The target was a bacterial ABM domain-containing protein with the sequence: MTAYNVVRFRTKPGKEKAFIEAHEKTALNAAGFRKGALIKTGEGTFCFVGEWDDMDSLAAARSSMIGLLDTFRDTLEDLGGNLGVTDPVSGTVVAEVH

The starting binder was an antibody Fv with the sequence: VH: QVQLVQSGAEVKKPGASVKVSCKASGYTFTNYFINWVRQAPGQGLEWMGWIFPSTGSTNYAQKVQGRVTMTADTSTSTAYMDLRSLRSDDTAVYYCARQLDNPDLLGDIVWGQGTTVTVSS VL: DIVMTQTPLSLSVTPGQPASISCKSSQSLDRPGAAILVYWYLQKPGQPPQLLIYKVSDRASGVPDRFSGSGSGTDFTLKISRVEAEDVGIYYCMQDNYTPKTFGQGTKVEIK

Folding the sequences together gives this model.
């Protein structure tokens, strides 16, 4: 069953370009990763959307996802609310909209 | 306060089944993996599998594949581990443990108190 | 499956002296672009495991700084700079880089 992970970010002032460039430079070589997009949602705010073959593939990719985060972690603001620099949610597809 | 509270001790005969419950409180149950880990008497820790409650997705350790079913009831915030065709070497303490989906919070792992399952003839 | 081999399996320490526990994986846990997810747990008698170290070297909240973790590749180490009576129990390493998650066989630490 196709899975998605969605991660919200806020960049530090003046760090937006470095944050975007880190995503552009990175090939996420994780088994079962299909594609991803980084969406700008406002001034300094972003959302990553990743599509995966299944939850097994997404769960197995945790070390690769942390490795990627570590390359741009210093560009990010703490989100508060005991979240750190990421606000993730994951799930499987229950409906497709055409 | 995040807590995982497990069901009480069980005594079973070989060939029976056991279902251990793990009730979560103090956090959003559906956003976190629940891992199951067991420990035979005087032995080390053995990972059995995980469930992701929002999707019902599971991954089972090969050693218990085919005998275990992990489920979650999101309306009661309770995870279950059902182990069938019990053998004497399934005698162990069974733990549930919450694992965060958030890569920033790897150190925020919470364990249940453990459930002793004894399988004897 | 990744085998995690701990040495020693038992350690008797005079209070206030250092202790060192080795954990060796059956294959390298380093991969380009990936973090190393090695954890250390302490299990005190009659209790569930308690996390000490995650991501090789990061201390969990509330864990004293006398505990430190290090390592890369196949070789990982937990050090206790000065062992205290409350440190008695069984220490486990665990890897989460590959499924299934696997634990070392444990190191029992006692005070002599």
């Amino acid at each position: 069953m196709t899975a998605y992970n969605v991660v919200r970010f806020r960049t530090k002032p003046g760090k937006e370009k470095a944050f975007i460039e880190a995503h552009e430079k990175t090939a996420l070589n994780a088994a079962g990763f299909r594609k991803g997009a980084l969406i700008k949602t406002g001034e300094g705010t972003f959302c990553f959307v990743g599509e995966w073959d299944d939850m097994d593939s997404l769960a197995a990719a945790r070390s690769s996802m942390i490795g990627l985060l570590d390359t741009f972690r210093d560009t990010l603001e703490d989100l508060g609310g005991n979240l750190g620099v990421t606000d993730p949610v994951s799930g499987t597809v229950v409906a497709e909209v055409h | 306060q995040v807590q995982l509270v497990q069901s009480g001790a069980e005594v079973k005969k070989p060939g029976a089944s056991v279902k251990v419950s793990c009730k979560a409180s103090g956090y959003t149950f559906t956003n976190y993996f629940i891992n199951w880990v067991r420990q035979a008497p005087g032995q080390g820790l053995e990972w059995m599998g995980w469930i992701f409650p929002s999707t019902g997705s599971t991954n089972y350790a090969q050693k218990v594949q085919g005998r275990v079913t992990m489920t979650a009831d999101t309306s009661t915030s309770t995870a279950y581990m059902d182990l069938r065709s019990l053998r004497s070497d399934d005698t162990a303490v069974y733990y549930c443990a919450r694992q965060l989906d958030n890569p920033d919070l790897l150190g925020d792992i919470v364990w249940g108190q453990g459930t002793t399952v004894t399988v004897s003839s | 499956d990744i085998v995690m081999t701990q040495t020693p399996l038992s350690l008797s320490v005079t209070p206030g002296q250092p202790a060192s526990i080795s954990c060796k994986s059956s294959q390298s846990l380093d991969r380009p672009g990936a973090a190393i997810l090695v954890y250390w747990y302490l299990q005190k008698p009659g209790q569930p495991p308690q996390l000490l170290i995650y991501k090789v070297s990061d201390r969990a909240s509330g864990v004293p700084d006398r505990f430190s973790g290090s390592g890369s590749g196949t070789d990982f180490t937990l050090k206790i700079s000065r062992v205290e009576a409350e440190d008695v129990g069984i220490y486990y390493c665990m890897q989460d880089n590959y499924t299934p998650k696997t634990f070392g066989q444990g190191t029992k630490v006692e005070i002599k």

The site comprised a helical stretch of the target, from Met55 to Arg73, and a loop and strand from Asn82 to Thr92. Heavy-chain aromatics gathered around target Met55, CDR-L1 lay against Ser63 and Ile66, and CDR-H3 spanned helix, loop and strand. Binder residues are marked heavy or light and numbered sequentially along each chain. All structures and binding effects were computed rather than measured, and may be mistaken. Each variant was built on and compared with the best design so far, termed the template.

Given heavy Asp104Ile + light Lys55Trp, the variant was expected to fall far short of the template in binding. Heavy Asp104 had formed a salt bridge with target Arg73 and a hydrogen bond to the Val85 backbone, while light Lys55 had paired with target Asp70. Both replacements rested on target Ile66 instead, suggesting that hydrophobic contact could not substitute for this polar network.

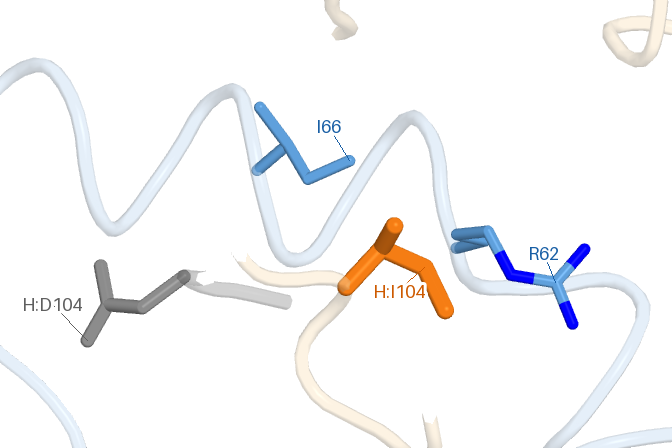
Heavy Asp104Ile is shown with target Arg62 and Ile66, the old side chain in gray, the new in orange and the target residues in blue. The close-ups each come from a single predicted structure, whose polar contacts are dashed; the text follows the consensus of the predictions, so the two can differ.

For heavy Phe52Ser + light Ala35Ser, predicted affinity weakened sharply. Heavy Phe52 had lain against target Met55 and Ser90, and light Ala35 had touched target Ile66 and shared a backbone hydrogen bond with Ser63. The variant could not be placed reliably, so lost nonpolar packing was only a plausible cause.

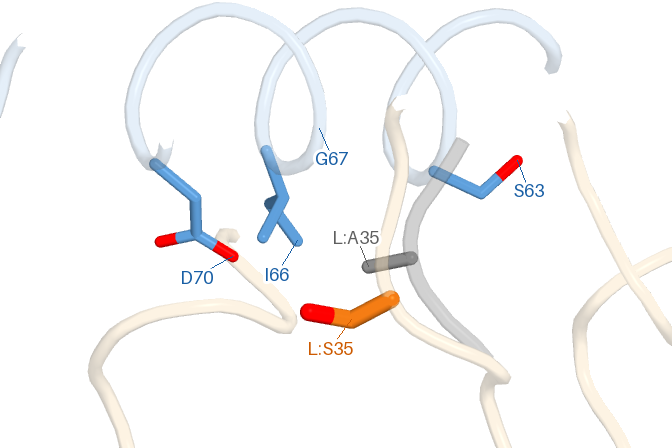
Light Ala35Ser is overlaid on the template pose near target Ser63, Ile66, Gly67 and Asp70.

Heavy Leu105Val + light Gly33Tyr was evaluated next, and was modelled as a much looser binder. Heavy Leu105 had only grazed target Asn82 and Leu83, and light Gly33 the helix around target Gly67. No dependable complex emerged, and these faint contacts did not explain so large a loss.

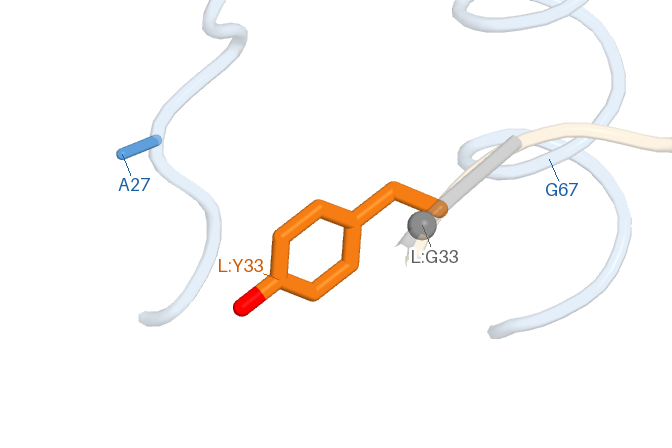
Light Gly33Tyr is overlaid on the template pose near target Ala27 and Gly67.

The predicted interaction between the target and the heavy Trp50Tyr + light Leu37Phe variant suffered greatly. Heavy Trp50 had covered target Met55, Asp56 and Ala59, while light Leu37 had fitted against target Arg62, Ser63 and Ile66. The binding mode became uncertain; either change in shape might have spoiled the fit.

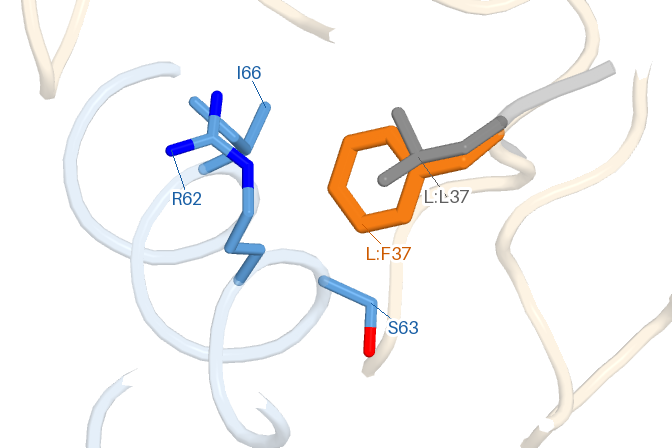
Light Leu37Phe is shown with target Arg62, Ser63 and Ile66.

Heavy Phe33Asp left the antibody a far weaker predicted binder. The ring had rested on target Met55 and Ala59. Although the new geometry was unresolved, this single edit suggested that the nonpolar patch was poorly served by a small, charged side chain.

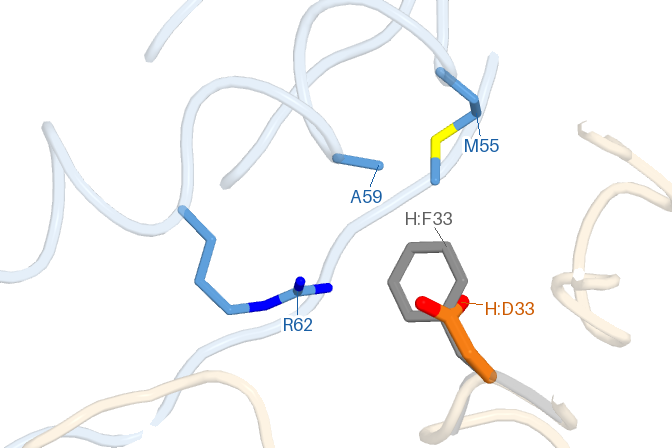
Heavy Phe33Asp is overlaid on the template pose near target Met55, Ala59 and Arg62.

Heavy Asp101Asn + heavy Asn102Asp amounted to a roughly neutral change in predicted binding and was not retained. Heavy Asn101 kept the hydrogen bond to target Ser90. Heavy Asp102 still bonded to target Thr86 and touched Pro88, but lost the bonds to the Leu83 and Thr86 backbone, which therefore appeared dispensable.

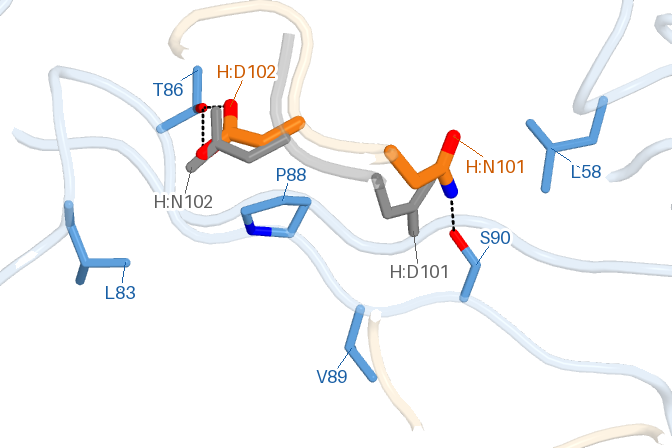
Heavy Asp101Asn + heavy Asn102Asp is shown with target Leu83, Thr86, Pro88 and Ser90.

Given heavy Ser57Met + heavy Asn102Val, the variant was expected to bind about as well as the template, which stayed in place. Heavy Met57 preserved contact with target Met55, whereas heavy Val102 gave up the hydrogen bonds to target Leu83 and Thr86. Either those bonds contributed little or other changes compensated, such as new contact between heavy Asp104 and target Thr86.

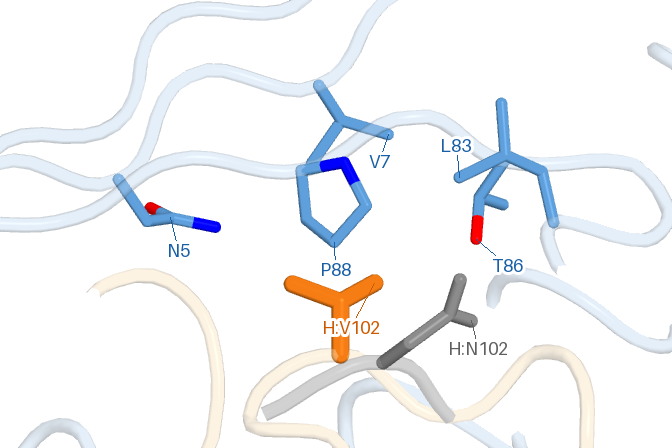
Heavy Asn102Val is shown with target Asn5, Val7, Leu83, Thr86 and Pro88.

With heavy Thr55Tyr + heavy Pro103Met, predicted affinity fell. Heavy Tyr55 kept target Gly91 and Thr92 and added Val94. Heavy Met103 kept target Leu69, left Ile66 and reached Val7, Met65 and Thr86. The wider contacts did not explain the decline, which could not be assigned to either edit.

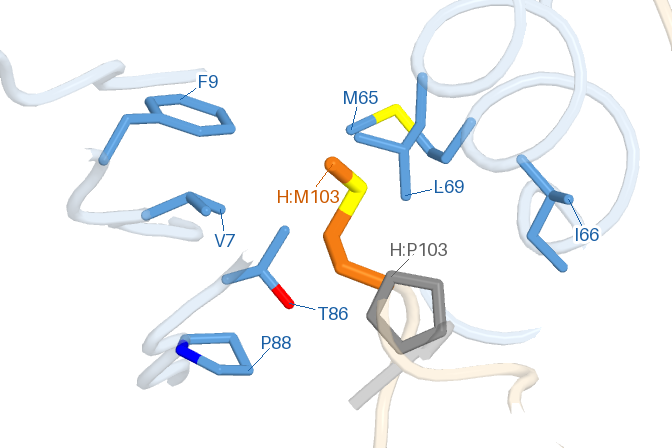
Heavy Pro103Met is shown with target Val7, Met65, Ile66, Leu69 and Thr86.

Heavy Pro103Leu was evaluated next, and was modelled as a tighter binder. Proline had touched target Ile66 and Leu69, whereas leucine settled against Met65. Its branched side chain may have fitted this hydrophobic surface better, although reaching Met65 had not sufficed in the preceding variant. This design became the template.

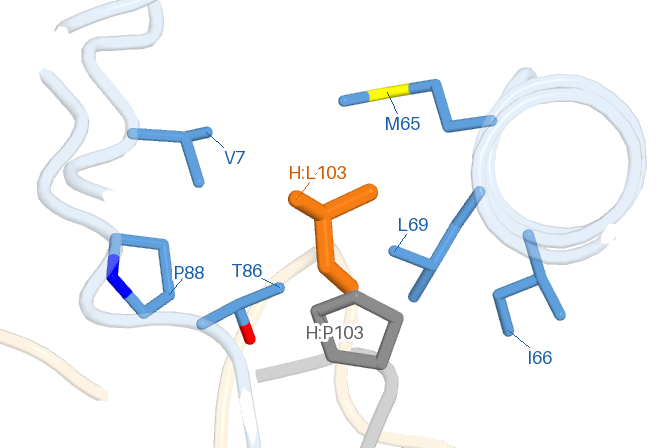
Heavy Pro103Leu is shown with target Met65, Ile66 and Leu69.

The computed interaction between the target and the heavy Leu105Asp + light Asp96Pro variant deteriorated severely. Heavy Leu105 had made no lasting contact, and light Asp96, originally salt-bridged to target Arg62, only brushed it in this template. No trustworthy arrangement was obtained; the added charge or the proline may have disturbed the binder's loops.

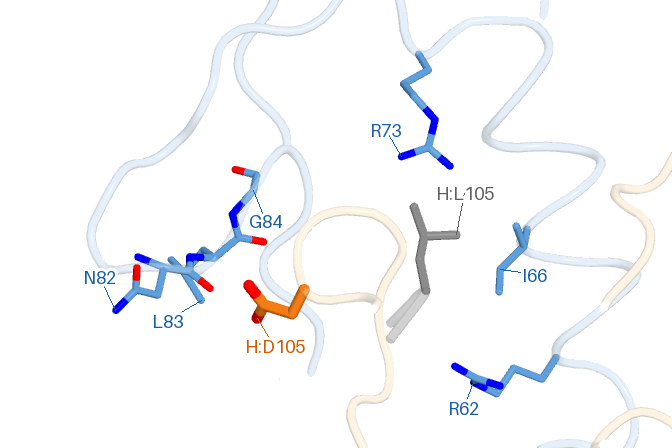
Heavy Leu105Asp is overlaid on the template pose near target Arg73, Asn82 and Leu83.

Light Arg31His left the antibody a weaker predicted binder. In the template, arginine skimmed target Asn29, Ser63 and Ser64, while histidine found no consistent partner. Such marginal contacts offered little explanation.

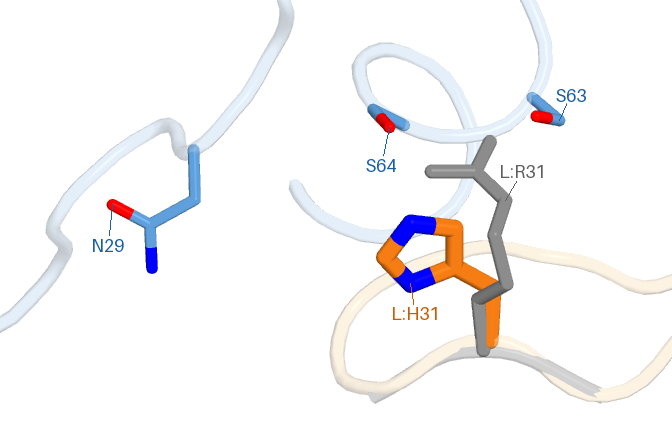
Light Arg31His is shown with target Asn29, Ser63 and Ser64.

Light Gly33His amounted to a setback in predicted binding. Both residues made only glancing contact with target Ser64, Gly67 and Leu68. Since the variant with tyrosine here had also lost ground, the loop may have depended on glycine's small size or backbone freedom.

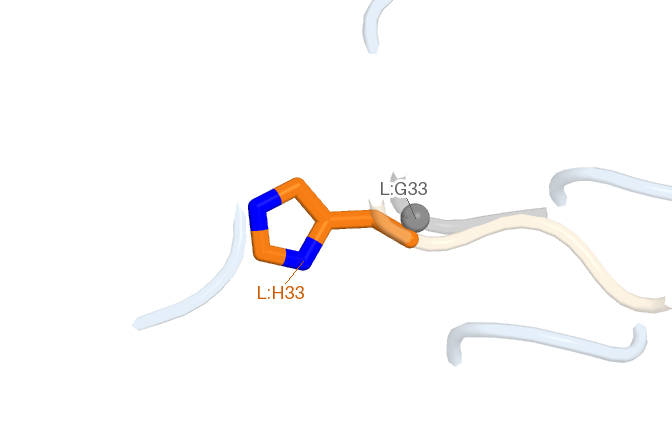
Light Gly33His is shown with no target residue close enough to be drawn.

Given light Leu37Trp, the variant was expected to bind far less well than the template. Leucine had nestled against target Arg62, Ser63 and Ile66, and tryptophan yielded no credible placement. Together with the earlier phenylalanine variant, this suggested too little room for an aromatic ring.

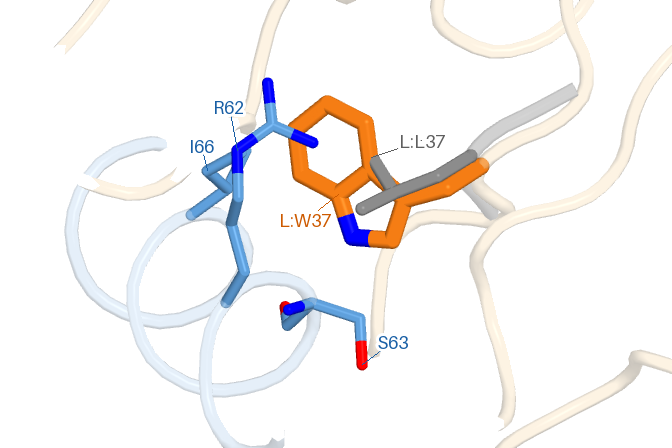
Light Leu37Trp is overlaid on the template pose near target Arg62, Ser63 and Ile66.

For heavy Asp101Ser, predicted affinity stayed essentially as it was, and the template was kept. Aspartate had only grazed target Arg62 and Pro88 in this template; serine formed a backbone hydrogen bond to Arg62. Heavy Asn102 gained contacts with target Leu58, Arg62 and Met65, but heavy Asn59 lost its bond to target Asp56, perhaps offsetting the gains.

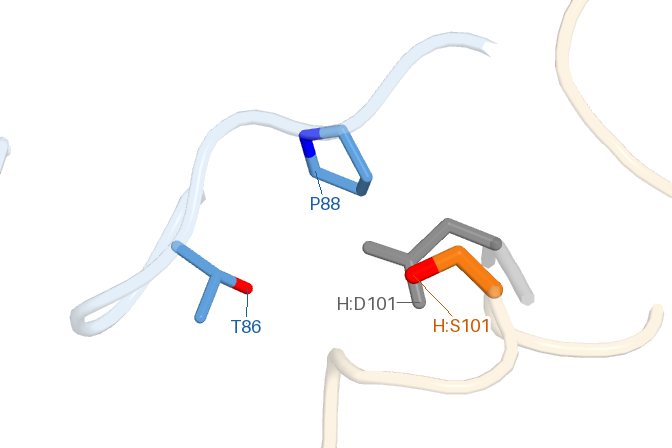
Heavy Asp101Ser is shown with target Thr86 and Pro88.

Heavy Leu100Ser + light Arg31Glu was then evaluated, and was predicted to bind more tightly. Heavy Leu100 had lacked a stable partner, whereas the serine's backbone hydrogen-bonded to target Arg62, and heavy Asn102 gained packing against target Thr86. Light Glu31 lost the arginine's faint contacts. A subtle adjustment of CDR-H3 or the altered charge might have helped, but neither edit was tested alone. Both entered the template.

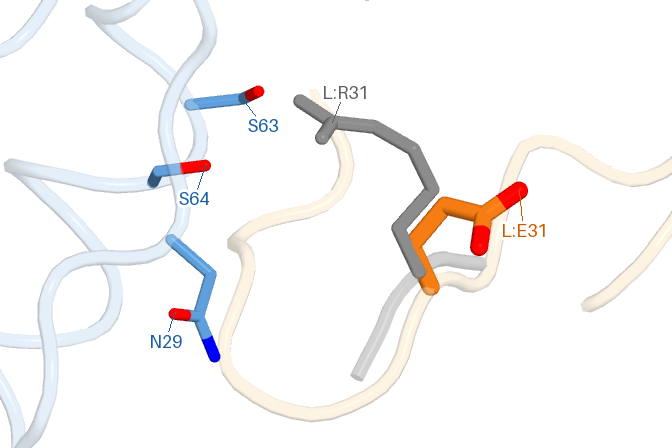
Light Arg31Glu is shown with target Asn29, Ser63 and Ser64.

The modelled interaction between the target and the heavy Leu103Pro variant suffered. Leucine by now lay against target Arg62, Met65 and Ile66, while the restored proline met Leu69 and Thr86. The reversion supported the value of leucine in a second background.

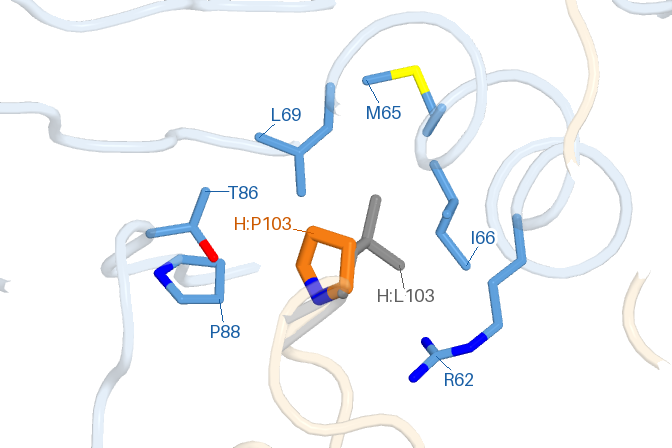
Heavy Leu103Pro is shown with target Arg62, Met65, Ile66, Leu69 and Thr86.

Heavy Phe52Lys + light Ala35Tyr left the antibody a much weaker predicted binder, with no well-defined complex. A charge replaced the ring beside target Met55 and Ser90, and a bulky ring replaced the methyl beside target Ile66. As with the serine pair, disrupted packing was plausible, but the two positions could not be separated.

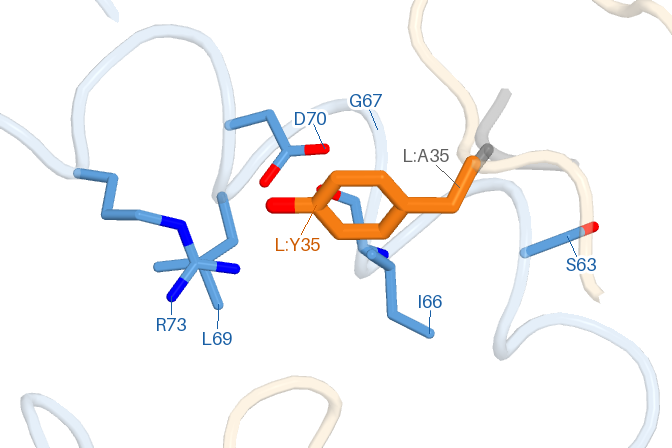
Light Ala35Tyr is overlaid on the template pose near target Ser63, Ile66, Gly67 and Asp70.

The best design carried heavy Leu100Ser + heavy Pro103Leu + light Arg31Glu. It had a confidently modelled interface and was predicted to bind far better than the starting antibody. Its sequence was: VH: QVQLVQSGAEVKKPGASVKVSCKASGYTFTNYFINWVRQAPGQGLEWMGWIFPSTGSTNYAQKVQGRVTMTADTSTSTAYMDLRSLRSDDTAVYYCARQSDNLDLLGDIVWGQGTTVTVSS VL: DIVMTQTPLSLSVTPGQPASISCKSSQSLDEPGAAILVYWYLQKPGQPPQLLIYKVSDRASGVPDRFSGSGSGTDFTLKISRVEAEDVGIYYCMQDNYTPKTFGQGTKVEIK

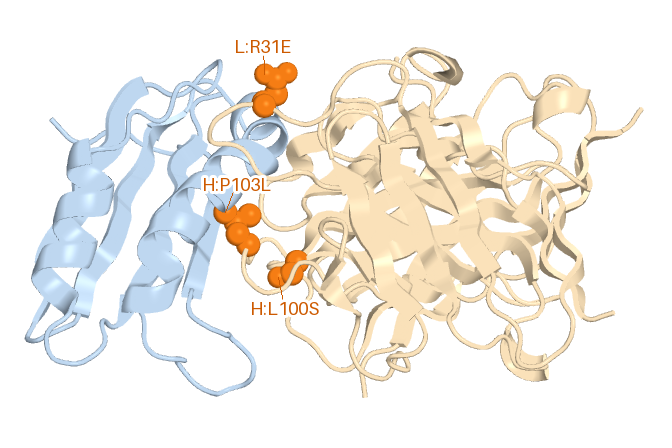
The final complex is shown with the target in pale blue, the binder in pale orange and the side chains that differ from the start as orange spheres.

Overall, the predictions favored closely fitted nonpolar side chains along the target's helical stretch. Single edits supported phenylalanine at heavy 33 against target Met55 and Ala59, leucine at heavy 103 against target Met65 and Ile66, leucine at light 37 against target Ser63 and Ile66, and glycine at light 33. Paired edits argued less directly for keeping heavy Trp50 and Phe52, a small light Ala35, and the salt bridges from heavy Asp104 and light Lys55 to target Arg73 and Asp70. Heavy Ser100, bonded through its backbone to target Arg62, was favored together with light Glu31, while heavy 101 and 102 tolerated the substitutions tried. The predictions disfavored replacing the aromatics around target Met55 with charged or small polar residues, trading the salt bridges for hydrophobic contact, and introducing rings into CDR-L1.